The target is an AMMECR1 domain-containing protein from Sulfurimonas.

Target sequence: MLDDVVLSLAKTTLLHHFSKKEDLDKDGLLKQYPQLAQKRASFVTLYKNGNLRGCIGSIIAHRTLYDDIVSNTLMSAFRDSRFSPLQEDELSELSLEVSVLSVPEELEYSSYEELLKMITPHKDGLILEHDHYHGTFLPQVWQQLPKTEDFLEHLSFKAGANPSIYTQNPKILKYRVDAKEARFDEISLL

Starting binder: MVREIFLSRAAFLRAEFEAQIRFLFVPPEIEDGVVSVHAIDPETGERVVLKHELRPDDNPLDLL

Computed backbone of the complex, before any changes:
């Protein structure tokens, strides 16, 4: 279960940026919240009045969750080129969402029918890898492709292949996304 | 100013996968028949926008 501290970390990161002051005890927070010390991938999403305002993250863990959230928060706020840099007077209009990804798990299967049974619609994100074909779908794609066979068909095209790839027993990994979202003003500070 | 690079479908899909997996993930967006993804050039560290022009028979569901 994801701890609300991920929201608090994102909020405090933004406030620190605008004050240009460092006041987080990273080592203390990592001891209090061991989850933050794990190497995990995250997304930080900013919403303003219900609309996307910035969203940056990655699927594969390459640093501690703490460092990933801090970096993605700043990237979402100031370096998402779809949007202008966040201004301090926008803070009260924001909602923050922190999404944390599980470590991808390779699926061991011997048939397409077995593969279908191992995938949970509306929960699993998938990574497809076979030779030079690579593709991934986030769990949110289920909203548009709710049938697992359709999900896999389109994933094969995303990877640059076609559905016959599944007769070749390609490498499939699954992951989950857990998220916390709240209005900026309602988030507890660290 | 962010550099824009137009790629073939195969090159776009490979570069988009690398961006999602390794560097900086920004969901693809589609506007006026062009799919775009924001990425980091792994050699220079600079932000780029990778673009691919959709063909009339392309299914946008394949680019989610």
């Amino acid at each position: 279960m994801l701890d609300d501290v991920v929201l608090s970390l994102a909020k405090t990161t933004l406030l620190h940026h605008f004050s240009k002051k460092e006041d987080l005890d990273k080592d203390g927070l990592l001891k209090q919240y061991p989850q933050l010390a794990q190497k995990r991938a995250s997304f930080v999403t900013l919403y303003k009045n219900g609309n996307l305002r910035g969203c940056i993250g990655s699927i594969i863990a390459h640093r501690t969750l703490y460092d990933d959230i801090v970096s993605n928060t700043l990237m979402s706020a100031f370096r998402d080129s779809r949007f202008s840099p966040l201004q301090e007077d926008e803070l009260s209009e924001l909602s923050l969402e922190v999404s944390v990804l599980s470590v991808p798990e390779e699926l061991e299967y011997s048939s397409y029918e077995e593969l279908l049974k191992m995938i949970t619609p509306h929960k699993d994100g998938l990574i497809l890898e076979h030779d030079h074909y690579h593709g991934t779908f986030l769990p949110q794609v289920w909203q548009q492709l709710p049938k697992t066979e359709d999900f896999l068909e389109h994933l094969s095209f995303k990877a640059g292949a076609n559905p016959s790839i599944y007769t070749q027993n390609p490498k499939i990994l699954k992951y989950r996304v857990d998220a916390k979202e709240a209005r900026f003003d309602e988030i507890s500070l660290l | 100013m962010v550099r824009e690079i137009f790629l073939s479908r195969a090159a776009f899909l490979r570069a988009e996968f690398e961006a999602q997996i390794r560097f900086l993930f920004v969901p693809p967006e589609i506007e006026d028949g062009v799919v775009s993804v924001h990425a980091i050039d792994p050699e220079t560290g600079e932000r780029v926008v990778l673009k691919h022009e959709l063909r009339p028979d392309d299914n946008p569901l394949d680019l989610l």

All structures and binding changes described here are computational predictions, not experimental observations.

The first mutant carries I21->L in the binder's helix. The starting binder has no reliable placement on the target, so no contacts can be assigned to I21. The mutation is predicted to be neutral. Moving the branch point of this aliphatic side chain leaves the binding mode just as uncertain, and the starting binder remains the parent sequence.

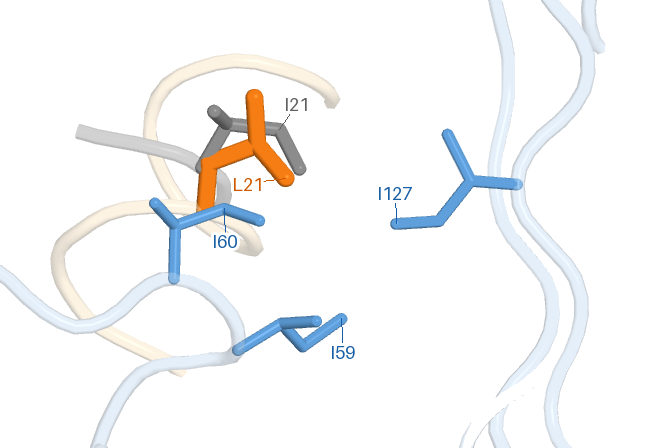
I21->L near target I59, I60 and I127, with the old side chain in gray, the new one in orange and target residues in blue. In every panel, a dashed line is a polar contact in that particular model; the text follows the consensus of the predictions, so the two can differ.

F25->Y adds a hydroxyl to a ring on the binder's second strand, whose partners are likewise undefined. Predicted binding is about the same, and F25 stays. The tyrosine does lie against target F43, with its backbone hydrogen-bonded to that of target G57, but this brings no evident advantage.

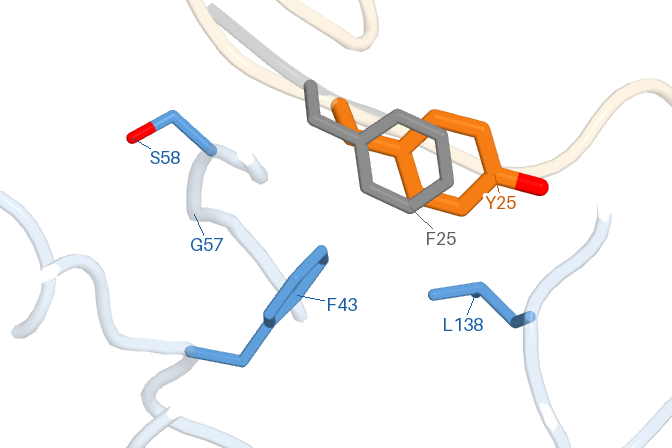
F25->Y with target F43, G57, S58 and L138.

The double mutant F17->W/I40->V enlarges an aromatic residue on the helix and shortens a side chain on the fourth strand, neither with established contacts. It comes out far ahead in the prediction and becomes the parent sequence. The binder now has a defined position, with W17 against target H134 and G135, and V40 against target R79. The broad indole may anchor the helix over the flat surface that a glycine leaves exposed, although this mutant cannot separate the contributions of its two mutations.

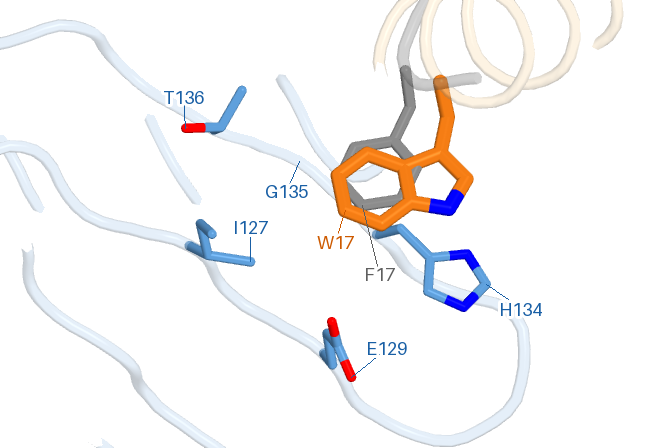
F17->W among target I127, E129, H134, G135 and T136.

F23->L alters a binder loop residue that makes no consistent contact with the target. Predicted binding is weaker, so the parent sequence is retained. The leucine only grazes target G57 and S58, and the contacts do not explain the loss.

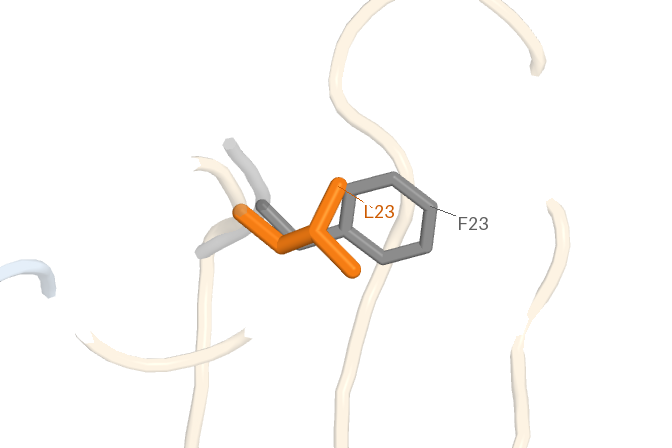
F23->L, with no target residue near enough to be drawn.

On the second strand, binder L24 rests against target I56 and M75. The mutation L24->F is predicted to be deleterious and is not kept. Phenylalanine retains M75 but loses I56. Binder V26 also parts from target R82, and a hydrogen bond to target R79 passes from the backbone of binder G45 to binder R47. The rigid ring probably fits this hydrophobic patch less well than leucine does.

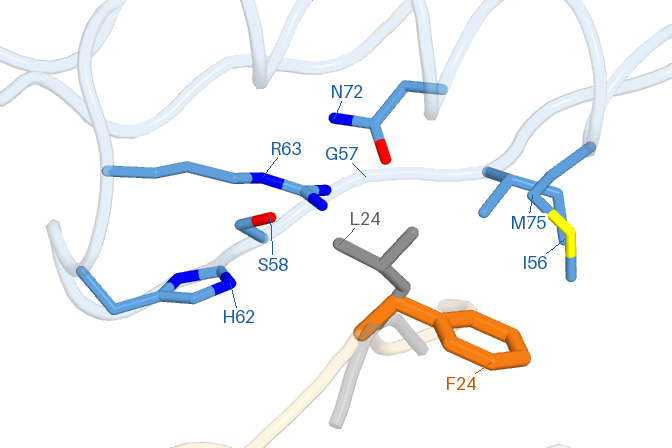
L24->F and its target surroundings, including I56, N72 and M75.

L24->P replaces the same leucine, the partner of target I56 and M75, with a cyclic residue. This mutant comes out behind in the prediction, and L24 stays. Proline merely brushes target I56, G57, S58, R63 and N72, while binder V40 takes up contact with target M75. Proline likely lacks the reach to cover the patch, and its constrained backbone is poorly suited to a strand.

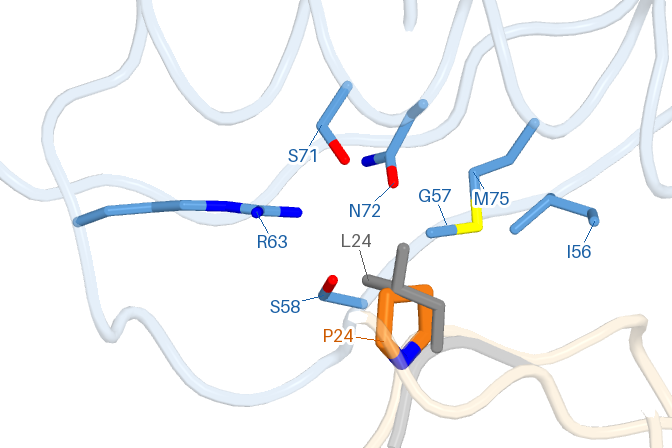
L24->P with nearby target residues, including I56, G57, N72 and M75.

W17->D puts a small acidic side chain in place of the indole that lies on target H134 and G135. The result is a far poorer predicted binder, and the tryptophan is retained. With aspartate, the complex no longer has a dependable geometry. Since only this position changes, the large ring appears central to seating the binder, though the cost of desolvating a carboxylate may add to the loss.

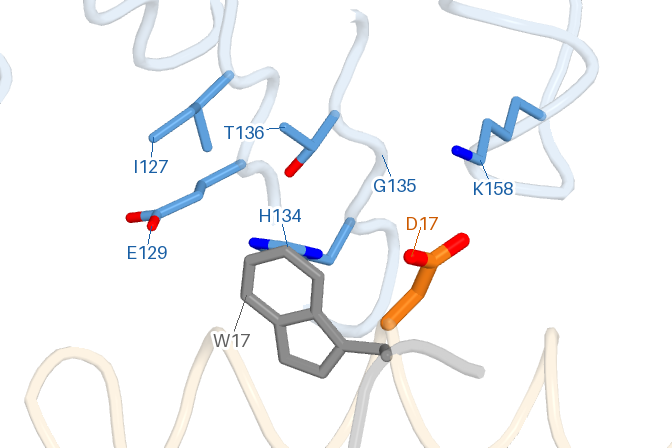
W17->D with target I127, E129, H134, G135, T136 and K158.

Near the binder's N terminus, V2 touches target S81, and V2->L lengthens it by one carbon. Predicted binding weakens, and the mutation is dropped. Leucine still meets S81, and the differences lie elsewhere: binder V26 shifts from target R82 to I56, binder R47 replaces G45 in bonding to target R79, and binder R9 gains a hydrogen bond to the backbone of target F157. These exchanges offer no clear cause.

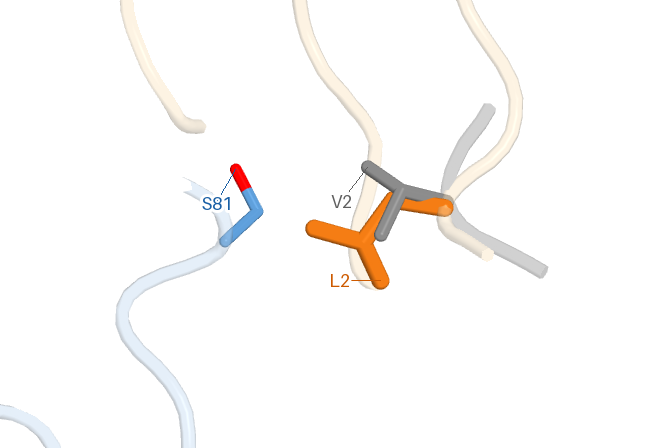
V2->L beside target S81.

V26->S places a small polar residue on the second strand, where valine leans on target R82. The mutation is predicted to be beneficial and enters the parent sequence. Serine itself has only glancing contact with target C55, I56 and R82. However, binder F25 now lies against target G57, binder Q20 hydrogen-bonds to target T136, and binder R9 bonds to the backbone of target F157. Less bulk at this position may let both strand and helix settle more closely.

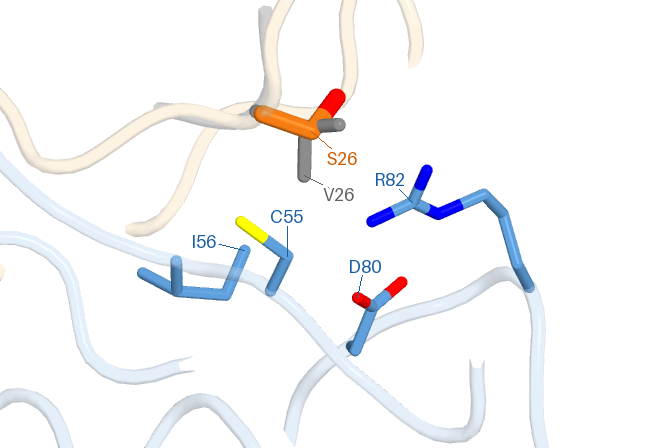
V26->S with target C55, I56, D80 and R82.

In the binder's C-terminal loop, N59 makes marginal contact with target H154. With N59->L, predicted binding is much weaker, and the parent sequence stands. Leucine only skims target F157, while binder P60 meets target H154 and binder L63 meets target F137 and V141. Meanwhile binder L13 loses target K158, binder P27 loses target L138, and the bond from binder Q20 to target T136 disappears. A hydrophobic residue here seems to rearrange the tail at the expense of the rest of the interface.

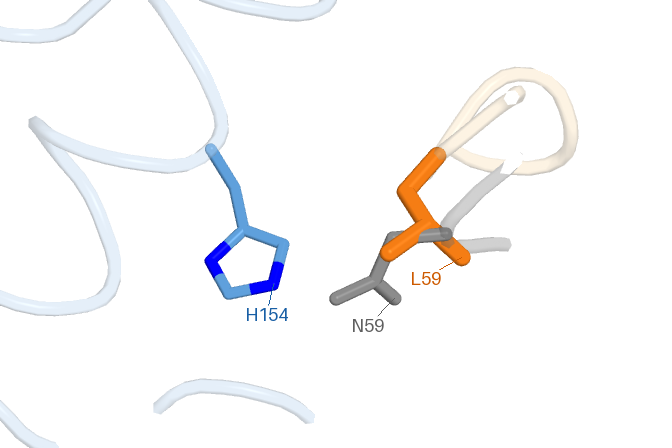
N59->L beside target H154.

V40->E introduces a charge where, in the current parent sequence, valine sits against target M75. The mutant is a poorer predicted binder and is set aside. Glutamate hardly engages M75, and binder L64 loses target L145, although binder R47 gains a hydrogen bond to the backbone of target R79. A carboxylate is presumably a poor partner for the nonpolar methionine, even with an arginine nearby.

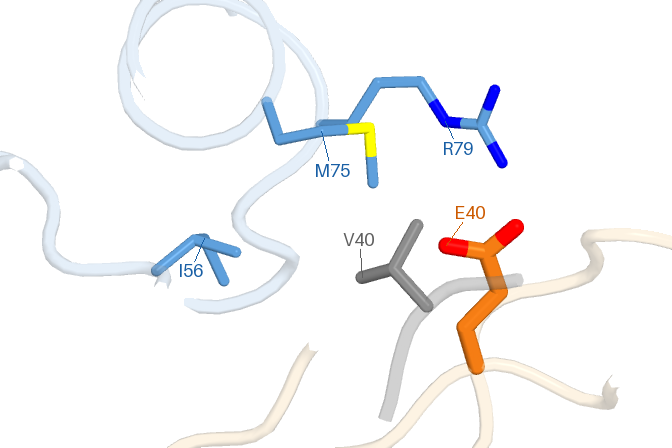
V40->E with target I56, M75 and R79.

The neighboring binder residue, D41, has no lasting contact with the target. D41->F leaves predicted binding essentially unchanged and is not carried forward. The ring finds no steady partner either, though binder Q20 gains contact with target I59. Even a drastic change in chemistry can apparently matter little when the side chain lies outside the interface.

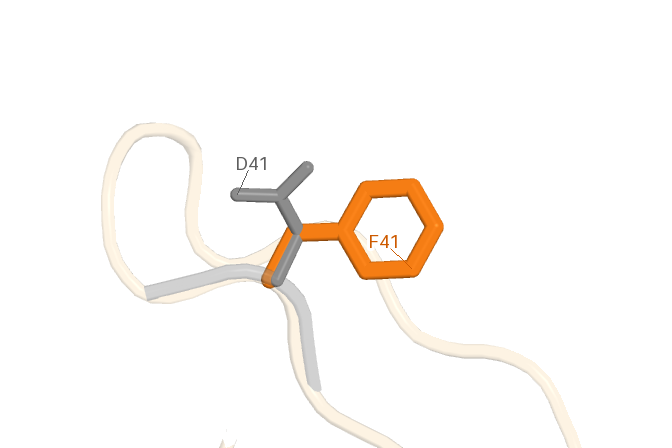
D41->F, with no target residue within drawing range.

R9->W/L63->S changes a helix arginine that hydrogen-bonds to the backbone of target F157, together with a tail leucine that lightly touches target K158. The pair is predicted to be deleterious, and neither mutation is kept. Tryptophan has no persistent contact, and serine remains at the fringe of K158. Binder Q20, P27 and L61 also lose their respective interactions with target T136, L138 and L145. Removing the arginine's hydrogen bond may contribute, but either mutation could be responsible.

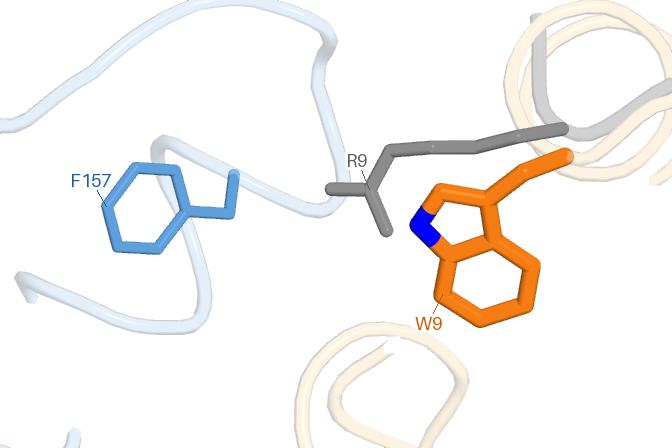
R9->W beside target F157.

N59->D converts the binder amide that grazes target H154 into a carboxylate of nearly the same shape. Predicted binding is stronger, and this mutant becomes the parent sequence. Contact with H154 remains marginal, while binder Q20 gains target I59 and binder L64 loses target F137. Taken with the leucine mutant, this suggests a preference for a small polar residue. The negative charge may also suit the neighborhood of target H154 and K158, although D59 forms no salt bridge.

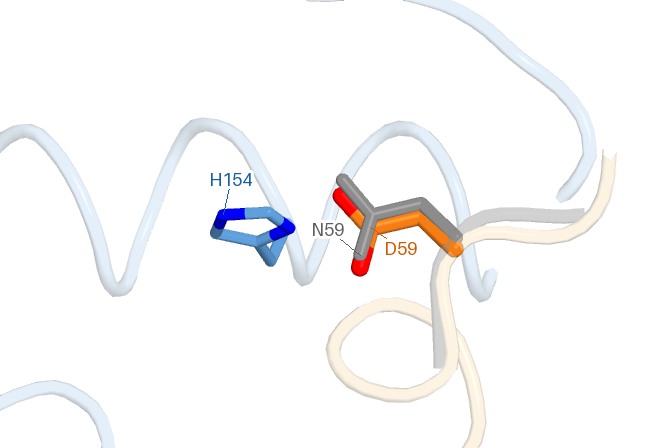
N59->D beside target H154.

L24->P/P27->Y alters two packing residues of the binder: L24, on target I56 and M75, and the loop residue P27, on target F43, C55 and L138. The mutant comes out far behind in the prediction and is discarded. P24 keeps only M75, while Y27 keeps L138 and reaches target V141 but gives up F43 and C55. The binder's tail gains contacts with target Q144 and K158, yet binder R9 and Q20 lose their hydrogen bonds and W17 loses target E129. L24->P was already unfavorable alone in an earlier parent sequence, so the tyrosine's share of the loss is uncertain.

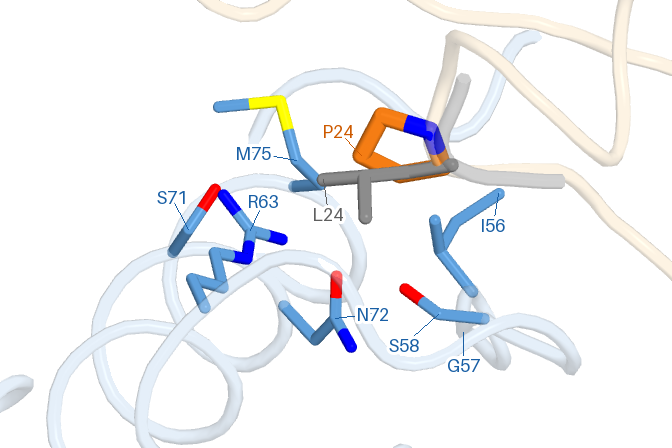
L24->P in the double mutant, with target residues including I56, G57 and M75.

F23->L is now made in a parent sequence containing S26 and D59, in which F23 just brushes target G57 and S58. Here it gives a better predicted binder and is adopted. Leucine makes the same faint contacts, and binder Q20 loses its packing against target I59, so the contacts do not account for the gain. The same mutation was predicted to be deleterious earlier, which suggests that its effect depends on the rest of the sequence.

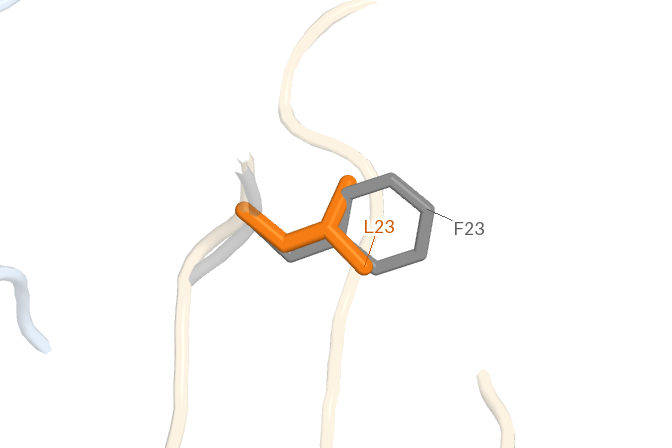
F23->L in this background, with no target residue close enough to show.

L23->G removes that loop side chain, with its light touch on target G57 and S58, altogether. Predicted binding is far weaker, and L23 is retained. Glycine has only tenuous contacts with target G57, S58, H62, R63 and N72. Binder L61 gains target Q144, but hydrogen bonds are lost between the backbone of binder I21 and target H62, and between binder R9 and target F157. Glycine probably loosens the link between helix and strand, which either larger residue would restrain.

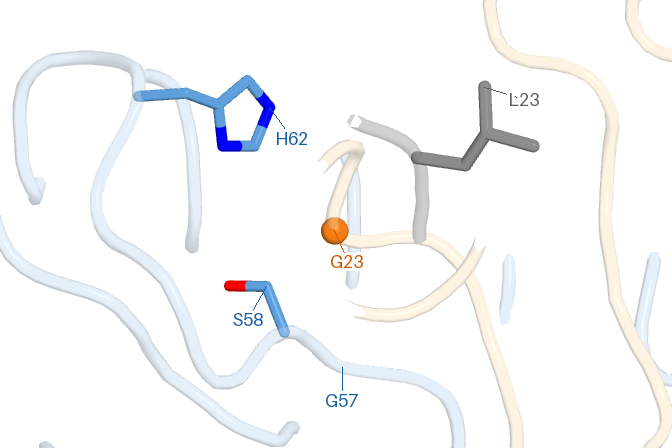
L23->G with target G57, S58 and H62.

The best design of the series carries F17->W/F23->L/V26->S/I40->V/N59->D. It comes out far ahead of the starting binder in the prediction, and its modelled interface is well defined.

Final binder: MVREIFLSRAAFLRAEWEAQIRLLFSPPEIEDGVVSVHAVDPETGERVVLKHELRPDDDPLDLL

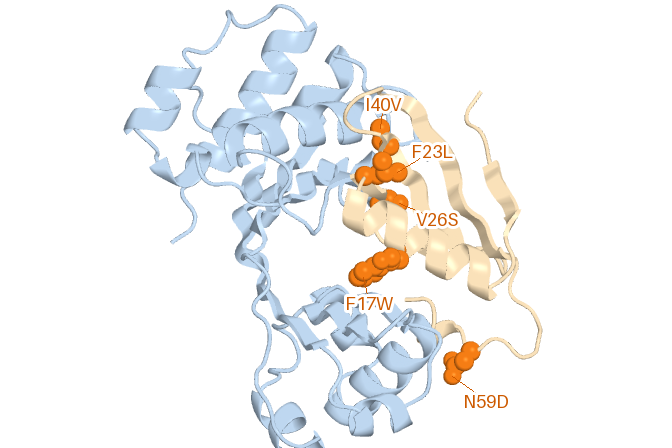
The final complex, with the target in pale blue, the binder in pale orange and side chains that differ from the start as orange spheres.

For this target, the predictions favor a tryptophan at binder position 17, spread across target I127, E129, H134, G135 and T136. Polar residues on the same helix support it: R9 bonds to the backbone of target F157, Q20 bonds to target T136, and E16 forms a salt bridge with target K158. Along the second strand and the loop after it, leucine at 24 covers target I56 and M75, an aromatic ring at 25 meets target F43 while its backbone pairs with target G57, and proline at 27 lies against target F43, C55 and L138. A compact nonpolar residue at 40 also suits target M75, and in the modelled tail, binder L61 and L64 gather around target L145.

At the margins, the predictions prefer serine at binder position 26, aspartate at 59, valine at 2 and, in the background containing S26 and D59, leucine at 23. They disfavor an acidic residue at 17 or 40, phenylalanine or proline at 24, glycine at 23 and leucine at 59. Positions that scarcely reach the target still need care, because they appear to influence how well the main contacts are seated.